# Mutating a minibinder against a bacterial four helix bundle protein

The target was a bacterial four helix bundle protein, or possibly one domain of it: MSESLVYKKAFHFSIDIVNFYKTLLKDKKEYILSKQLLRCGTSVGANIKEALDAQSKPDFLSKMNIALKEASEVEYWLDLLKSIDYLDEKLYRDLMSQCIELNRMLSAIVKTVKCQVKQIKDFS

The starting minibinder was: NAAEIERLKQEIWALETRQAMIKIDMRPAVRRYKRENPGADPAEIRRIEERYERMHAPADRRQNRLIRRVEELQQ

Predicted complex (target, then binder):
Amino acid sequence: MSESLVYKKAFHFSIDIVNFYKTLLKDKKEYILSKQLLRCGTSVGANIKEALDAQSKPDFLSKMNIALKEASEVEYWLDLLKSIDYLDEKLYRDLMSQCIELNRMLSAIVKTVKCQVKQIKDFS
Amino acid sequence: NAAEIERLKQEIWALETRQAMIKIDMRPAVRRYKRENPGADPAEIRRIEERYERMHAPADRRQNRLIRRVEELQQ
């Protein structure tokens, strides 16, 4: 079976977040906000990975919802870092476009699976 | 093109969901077989897994075609 598309994109995003984190440490000497971004930015892919290993649809949904919340938090930190000039326009557009795409993918998946989980509960 | 790209993306994400549900359904099927057949024959477990892989493969192929189509429309 082929690798999950959403996981592949989230892993690539995690790499870009780590590389940006490194520049905040090295070039800006920023150690606090950068750790917040690193945590949520890499947690998107980590939670998708956990969801892909889920043993049930409710477990899958739970992990995908966590990934979605982490992606939303990344949007906040990117906006903040951009607003205080720690993130240039080109890198901001790239990271934000990846984050928005992940958010849309995760939202669509969650919506579909949520309907399936609700049907199971209604008949059980 | 924007409306077509959005429509294709929605189908791509629906296929992503189907692929995930196939994987999730395979695991209990394998566990049930092992529970009902102590000393489980590895070849029979492999045949169960192959059935689910055959269900997954058409979704993979369609998803890949749609991804390529979106990439073409975005050029």
């Amino acid at each position: 079976m082929s690798e999950s598309l959403v996981y592949k994109k989230a892993f690539h995003f995690s790499i870009d977040i780590v590389n940006f984190y490194k520049t905040l440490l090295k070039d800006k000497k920023e150690y606090i906000l950068s750790k917040q971004l690193l945590r949520c930015g890499t947690s998107v892919g980590a939670n998708i990975k956990e969801a892909l290993d889920a043993q049930s649809k409710p477990d899958f949904l739970s992990k995908m919802n966590i990934a979605l919340k982490e992606a939303s938090e990344v949007e906040y930190w990117l906006d903040l870092l951009k607003s205080i000039d720690y993130l240039d326009e080109k890198l901001y557009r790239d990271l934000m476009s990846q984050c928005i795409e992940l958010n849309r993918m995760l939202s669509a998946i969650v919506k579909t699976v949520k309907c399936q989980v609700k049907q199971i509960k209604d008949f059980s | 093109n924007a409306a077509e790209i959005e429509r294709l993306k929605q189908e791509i994400w629906a296929l992503e969901t189907r692929q995930a549900m196939i994987k999730i359904d395979m695991r209990p099927a394998v566990r049930r077989y092992k529970r009902e057949n102590p000393g489980a024959d590895p070849a029979e477990i492999r045949r169960i897994e192959e059935r689910y892989e055959r269900m997954h493969a058409p979704a993979d192929r369609r998803q890949n075609r749609l991804i390529r189509r979106v990439e073409e429309l975005q050029q």

All structures and binding outcomes here were computed, with no laboratory measurement behind them.

## Arg27→Val

The Arg27→Val mutant, altered in the binder's first helix, was predicted to bind more weakly than the starting design. Arginine had hydrogen-bonded to the backbone of target Leu52 and Ala54 and rested against Asp53. Valine only touched target Gln55, and binder Asp60 also lost its bond to the backbone of target Ser2. A short, nonpolar side chain cannot donate hydrogen bonds, which probably explained the drop.

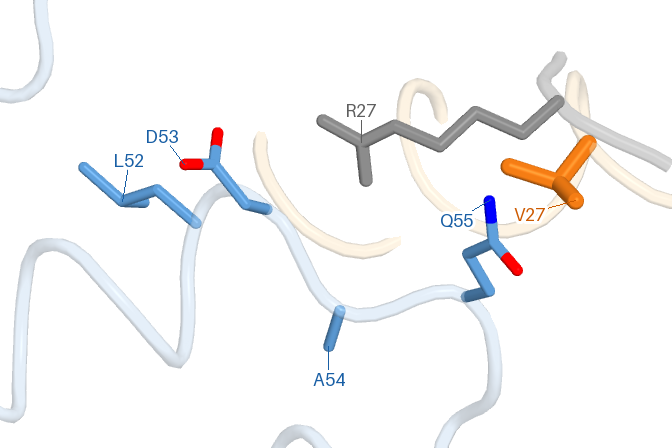
Arg27→Val beside target Leu52, Asp53, Ala54 and Gln55, with the old side chain in gray, the new one in orange and target residues in blue. These views use one predicted model apiece and draw its polar contacts as dashes; a bond that most other predictions lack is treated as absent in the text.

## Asp60→Glu

In the second helix, Asp60→Glu came out ahead in the prediction. Both acids hydrogen-bonded to the side chain and backbone of target Ser2, but the longer glutamate also nestled against it. Binder Lys23 and Arg31 gained bonds to the backbone of target Ser2 and Gln55, respectively, so the benefit may have owed something to adjustments nearby. This mutant became the parent sequence.

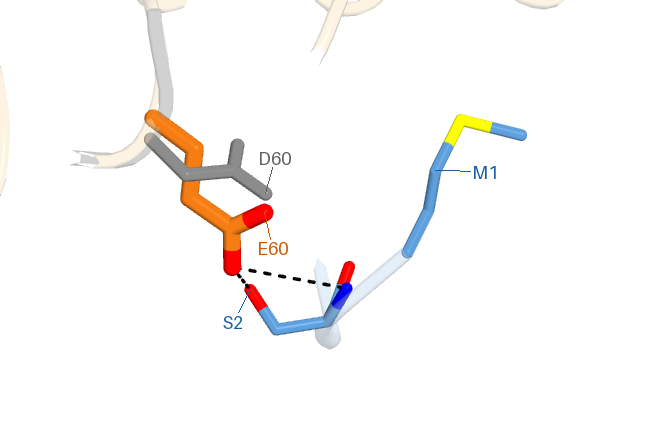
Asp60→Glu next to target Met1 and Ser2.

## Trp13→Tyr and Ala20→Ile

Two first-helix mutations, Trp13→Tyr and Ala20→Ile, were together favored by the calculation. Tyrosine kept tryptophan's contacts with target Arg104 and Met105, though not with Ala108 in this model. Alanine had reached only target Phe60, whereas isoleucine also met Leu52 and Ile109. Filling that hydrophobic patch was a plausible source of the gain, but neither mutation was tried alone. Both were carried forward.

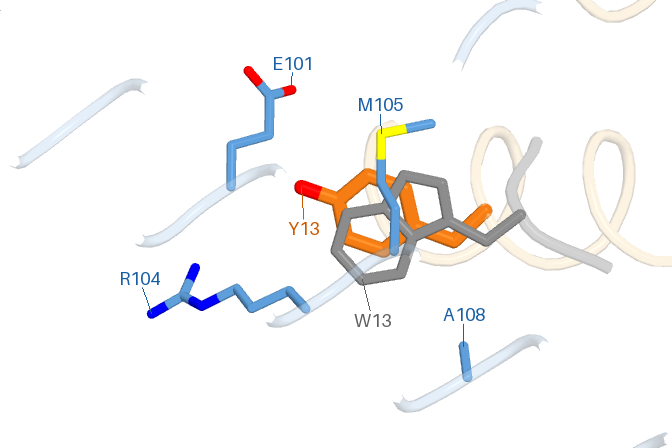
Trp13→Tyr among target Glu101, Arg104, Met105 and Ala108.

## Lys23→Gln, Arg31→Gln and Gln63→Leu

Combining Lys23→Gln and Arg31→Gln in the first helix with Gln63→Leu in the second made the design far less likely to bind, by the model. Gln23 still touched target Met1 but lacked lysine's hydrogen bond to the Ser2 backbone. Position 31 lost its hydrogen bonds to target Gln55, and position 63 its contact with target Leu5. Binder Arg27 also lost part of its hold. These losses may have added up, and the parent sequence was retained.

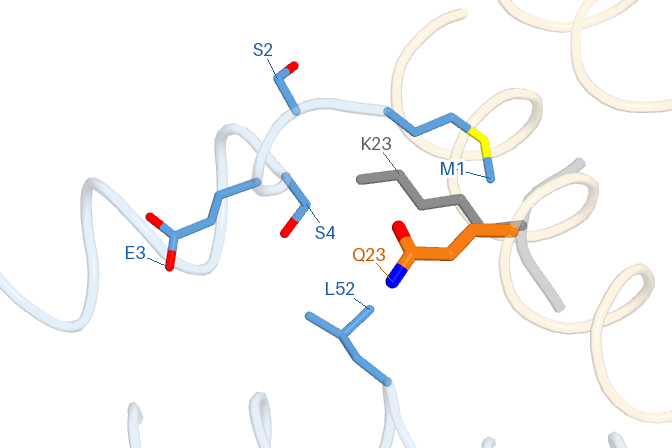
Lys23→Gln near target Met1 through Ser4 and Leu52.

## Ala14→Leu, Pro28→Asn and Gln74→Leu

The mutant carrying Ala14→Leu, Pro28→Asn and Gln74→Leu was predicted to bind more tightly. In the first helix, Leu14 grazed target Thr112 and Asn28 hydrogen-bonded to the backbone of target Gln55, where neither old residue had made a lasting contact. Position 74, at the end of the second helix, stayed off the interface, and binder Asp25 lost a salt bridge to target Lys57.

The new hydrogen bond may have helped, as may removing a proline, which tends to strain helices. Their shares could not be separated, and all three mutations joined the parent sequence.

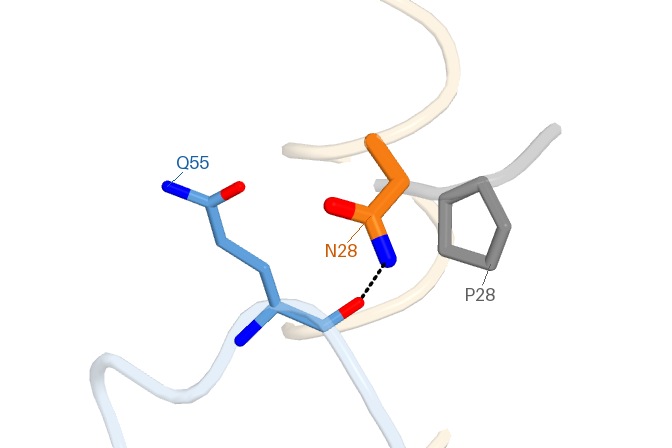
Pro28→Asn beside target Gln55.

## His56→Leu

His56→Leu, in the second helix, came out far behind in the prediction. Histidine had lain against target Met1, while leucine found no stable partner. The binder shifted, with its Tyr13 leaving target Arg104 and Ala108 and its Lys23 losing the bond to target Ser2. Although leucine is more hydrophobic, a flat ring with polar character apparently suited this spot better.

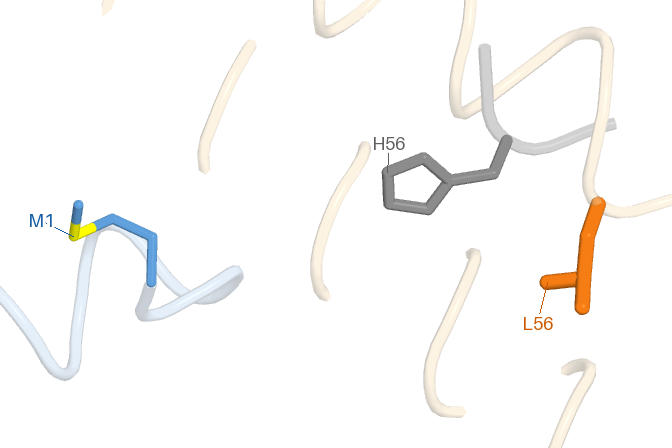
His56→Leu next to target Met1.

## Met21→Ile and Glu60→His

The calculation disfavored the pairing of Met21→Ile and Glu60→His. From the first helix, the flexible methionine had spanned target Lys57, Phe60 and Val113, but the shorter, branched isoleucine reached only Val113. His60 kept a hydrogen bond to target Ser2. Reduced packing could have been responsible, as could the missing negative charge near the target's N-terminus.

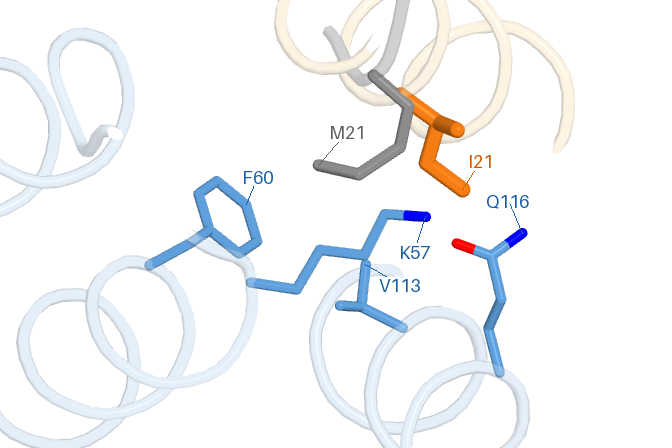
Met21→Ile with target Lys57, Phe60, Val113 and Gln116.

## Glu16→Leu, Met21→Glu and Met26→Val

With Glu16→Leu, Met21→Glu and Met26→Val in its first helix, the binder was predicted to bind far more weakly. It could not be placed reliably on the target, so its new contacts were unknown. In the parent sequence, Glu16 had hydrogen-bonded to target Ser4 and the backbone of Leu5 and Val6, Met21 had covered target Phe60 and Val113, and Met26 had touched target Met1. Putting a hydrocarbon at a polar site and a charge at a greasy one was probably a double mismatch.

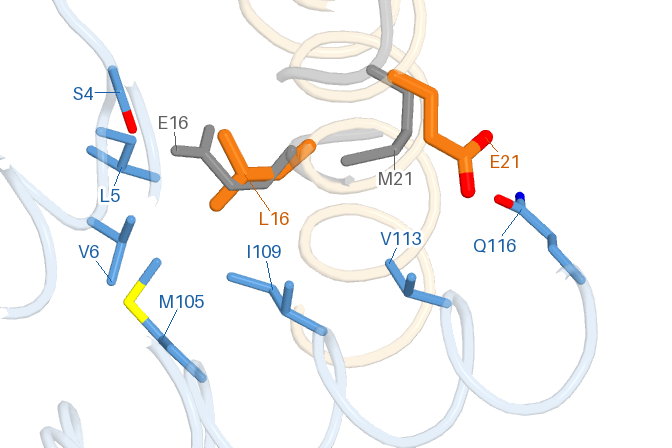
Glu16→Leu and Met21→Glu, overlaid on the parent sequence's pose, near target Ser4, Leu5, Val6, Ile109 and Val113.

## Lys23→Ser and Asn28→Asp

Lys23→Ser with Asn28→Asp came out behind in the prediction. The small serine only brushed target Met1 and gave up lysine's bond to the Ser2 backbone. Aspartate, which lacks asparagine's donor group, lost the bond to the backbone of target Gln55. Binder Arg31 formed new hydrogen bonds to that glutamine, but seemingly could not make up the difference.

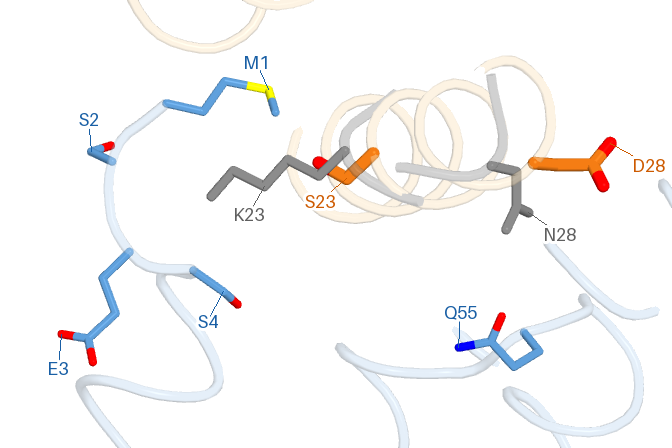
Lys23→Ser and Asn28→Asp with target Met1 through Ser4 and Gln55.

## Thr17→Asn and Glu60→Gln

The mutant with Thr17→Asn and Glu60→Gln was strongly disfavored by the calculation. In the first helix, Asn17 kept threonine's contact with target Thr112, added a hydrogen bond to it and reached Ile109. Gln60 still bonded to target Ser2, although binder Tyr13 slipped off target Ala108. These contacts did not explain so large a drop.

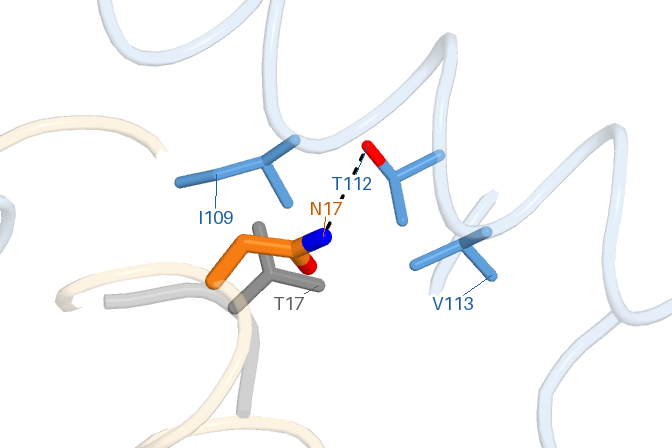
Thr17→Asn facing target Ile109, Thr112 and Val113.

## Leu14→Ala, Glu16→Asp and Lys23→Ala

Shortening three side chains through Leu14→Ala, Glu16→Asp and Lys23→Ala left the design less likely to bind, by the model. Ala14 lost leucine's faint contact with target Thr112. Asp16 still bonded to the backbone of target Leu5 and Val6 but no longer to Ser4, and Ala23 touched target Met1 without bonding to Ser2. Binder Met21 and Asn28 also let go of target Phe60 and Gln55, respectively. Reduced reach seemed a likely cause, though no single mutation could be blamed.

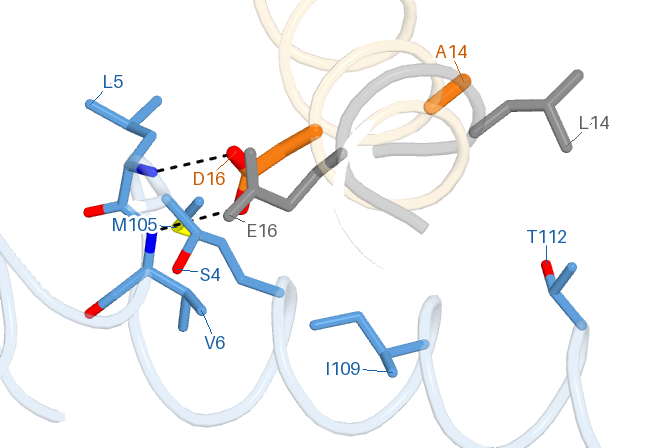
Glu16→Asp and Leu14→Ala near target Ser4, Leu5, Val6, Met105 and Thr112.

## Glu60→Arg

Reversing a charge with Glu60→Arg gave a mutant predicted to bind more weakly. Glutamate's hydrogen bond to target Ser2 was replaced by one from arginine to the backbone of target Glu3. The long, positive side chain may have been a poorer match for the target's N-terminus, which usually carries a positive charge itself.

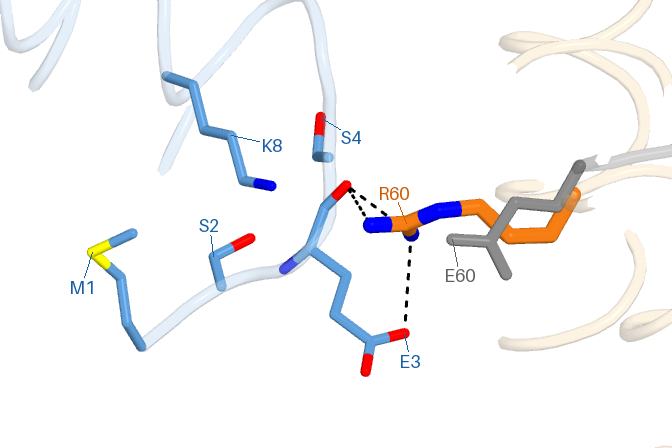
Glu60→Arg beside target Met1 through Ser4 and Lys8.

## Glu6→Ala, Arg31→His and Glu60→Arg

Together, Glu6→Ala, Arg31→His and Glu60→Arg were disfavored by the calculation. Early in the first helix, position 6 lost its salt bridge to target Arg104, while position 31 lost touch with target Gln55. Arg60 bonded to both target Ser2 and the Glu3 backbone this time. Since Glu60→Arg had already fallen behind alone, the result said little about the other two mutations.

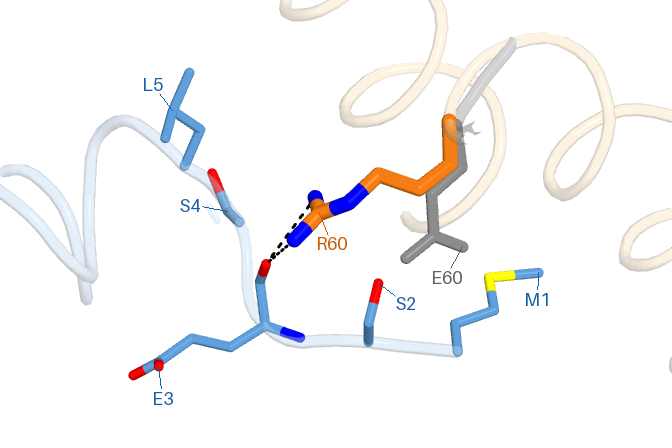
Glu60→Arg with target Met1 through Leu5.

## Arg31→Tyr

Arg31→Tyr came out about level with the parent sequence in the prediction and was not kept. Tyrosine gave up arginine's contact with target Gln55, while binder Arg27 gained a hydrogen bond to the backbone of target Asp53. Either the old contact was worth little or the new bond offset its loss.

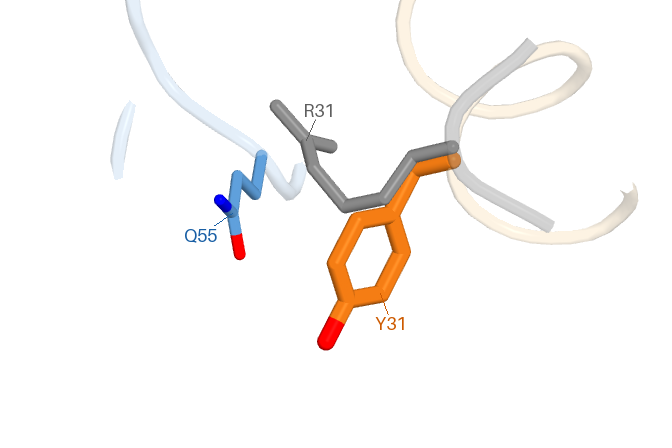
Arg31→Tyr near target Gln55.

## Glu6→Gln and Arg27→Gln

By the model, Glu6→Gln plus Arg27→Gln made binding much less likely. The salt bridge from position 6 to target Arg104 dwindled to a glancing touch, and Gln27 kept none of arginine's contacts with target Leu52, Asp53 and Ala54. The binder moved, and its Tyr13 and Lys23 lost contacts too. As with valine earlier, the result suggested that position 27 needed arginine's reach and hydrogen bonds, though Glu6→Gln may have contributed.

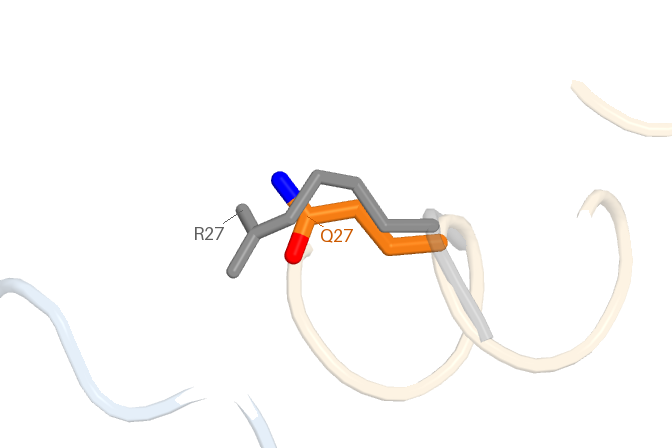
Arg27→Gln, with the earlier binder overlaid on the new pose and no target residue close enough to draw.

## Glu16→Ala

The Glu16→Ala mutant was predicted to bind far more weakly. Alanine still touched target Leu5, but the hydrogen bonds to Ser4 and the backbone of Leu5 and Val6 were gone. Binder Tyr13 and Asn28 also lost contacts. Backbone NH groups at the start of a helix lack partners within it, so glutamate had probably been capping the target's first helix, something a methyl group cannot do.

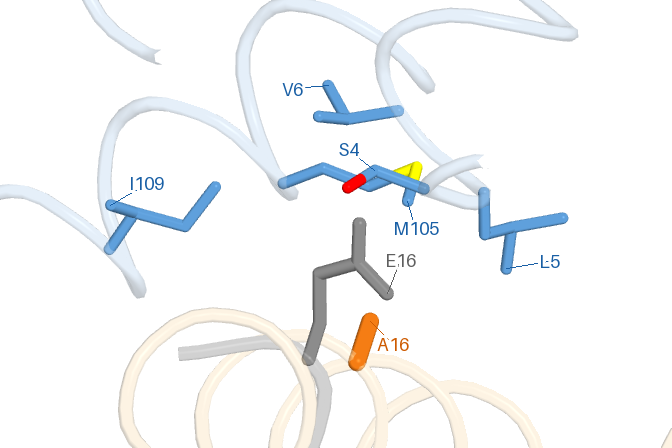
Glu16→Ala among target Ser4, Leu5, Val6, Met105 and Ile109.

## His56→Tyr

With His56→Tyr, predicted binding was essentially unchanged, and histidine stayed. Tyrosine preserved the contact with target Met1 and added hydrogen bonds to the side chain and backbone of Ser2, for no evident gain. Set beside the leucine mutant, this suggested that what mattered was a ring against the target's methionine.

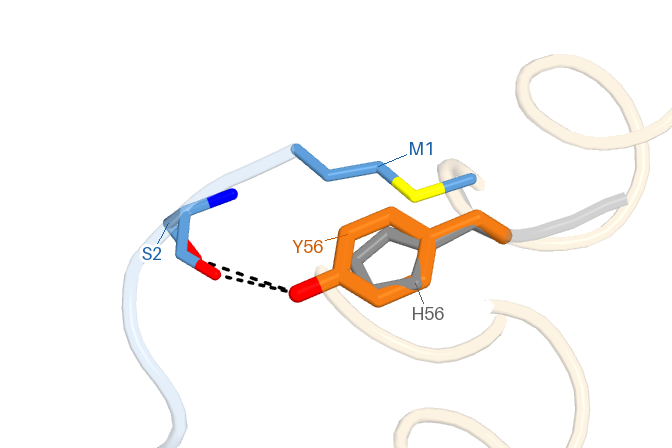
His56→Tyr beside target Met1 and Ser2.

## Ile24→Met

Ile24→Met, in the first helix, was favored by the calculation. Isoleucine had touched only target Phe60, while methionine kept that contact and extended to Ala54, Gln55 and Ser56. Its longer, unbranched side chain probably followed the contour of this target loop more closely. The mutation entered the parent sequence.

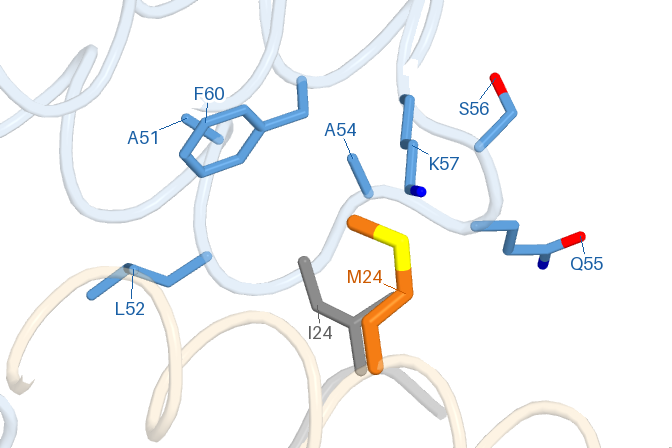
Ile24→Met facing target Ala54, Gln55, Ser56 and Phe60.

## Glu60→Asp

The reversion Glu60→Asp was predicted to bind about as tightly as the parent sequence, so glutamate remained. Aspartate held the hydrogen bond to the side chain of target Ser2 but lost the one to its backbone. Glutamate's earlier advantage may therefore have depended on the surrounding sequence, which had since changed.

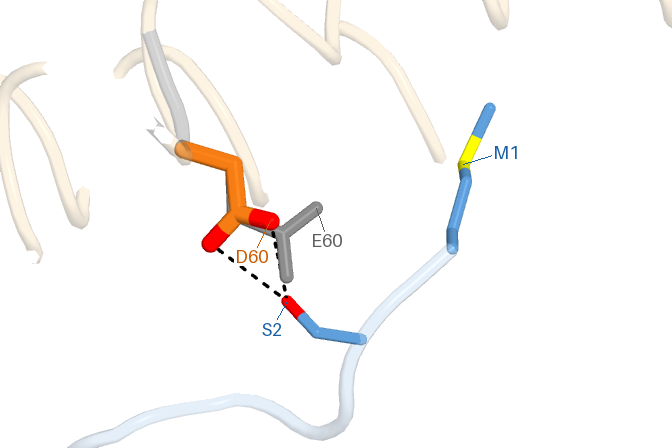
Glu60→Asp next to target Met1 and Ser2.

## The resulting design

The best design overall carried Trp13→Tyr, Ala14→Leu, Ala20→Ile, Ile24→Met, Pro28→Asn, Asp60→Glu and Gln74→Leu. It was predicted to bind far more tightly than the starting minibinder, and its interface was modelled with confidence.

Its sequence was: NAAEIERLKQEIYLLETRQIMIKMDMRNAVRRYKRENPGADPAEIRRIEERYERMHAPAERRQNRLIRRVEELLQ

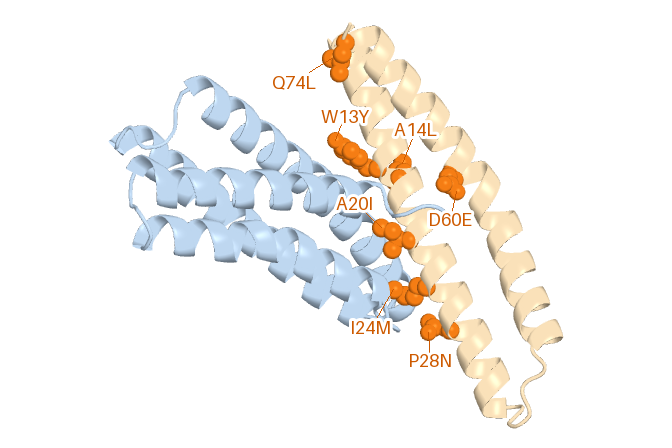
The whole complex, with the target in pale blue, the binder in pale orange and side chains that differ from the start as orange spheres.

## What this target wants from a binder

The predictions favored polar side chains that reached the target's exposed backbone. The clearest cases were binder Glu16, at the start of the target's first helix, and binder Arg27, at target Leu52 and Ala54. Binder Lys23 and Asn28 made similar bonds, although they were only tested alongside other mutations.

Between those anchors, the calculation favored sizeable hydrophobic residues around target Phe60: binder Ile20, Met21 and Met24, with only the last tested alone. Binder Tyr13 and Thr17 extended the interface along the target helix from Arg104 to Thr112. At target Met1 and Ser2, the model preferred histidine or tyrosine at binder position 56 and either acid at position 60.

The predictions argued against shortening binder Glu16 or Arg27, or placing leucine at position 56 or arginine at position 60. Combinations that replaced binder Thr17, Met21 or Lys23 also fell behind, whereas position 31 tolerated tyrosine. An added hydrogen bond did not by itself ensure tighter predicted binding.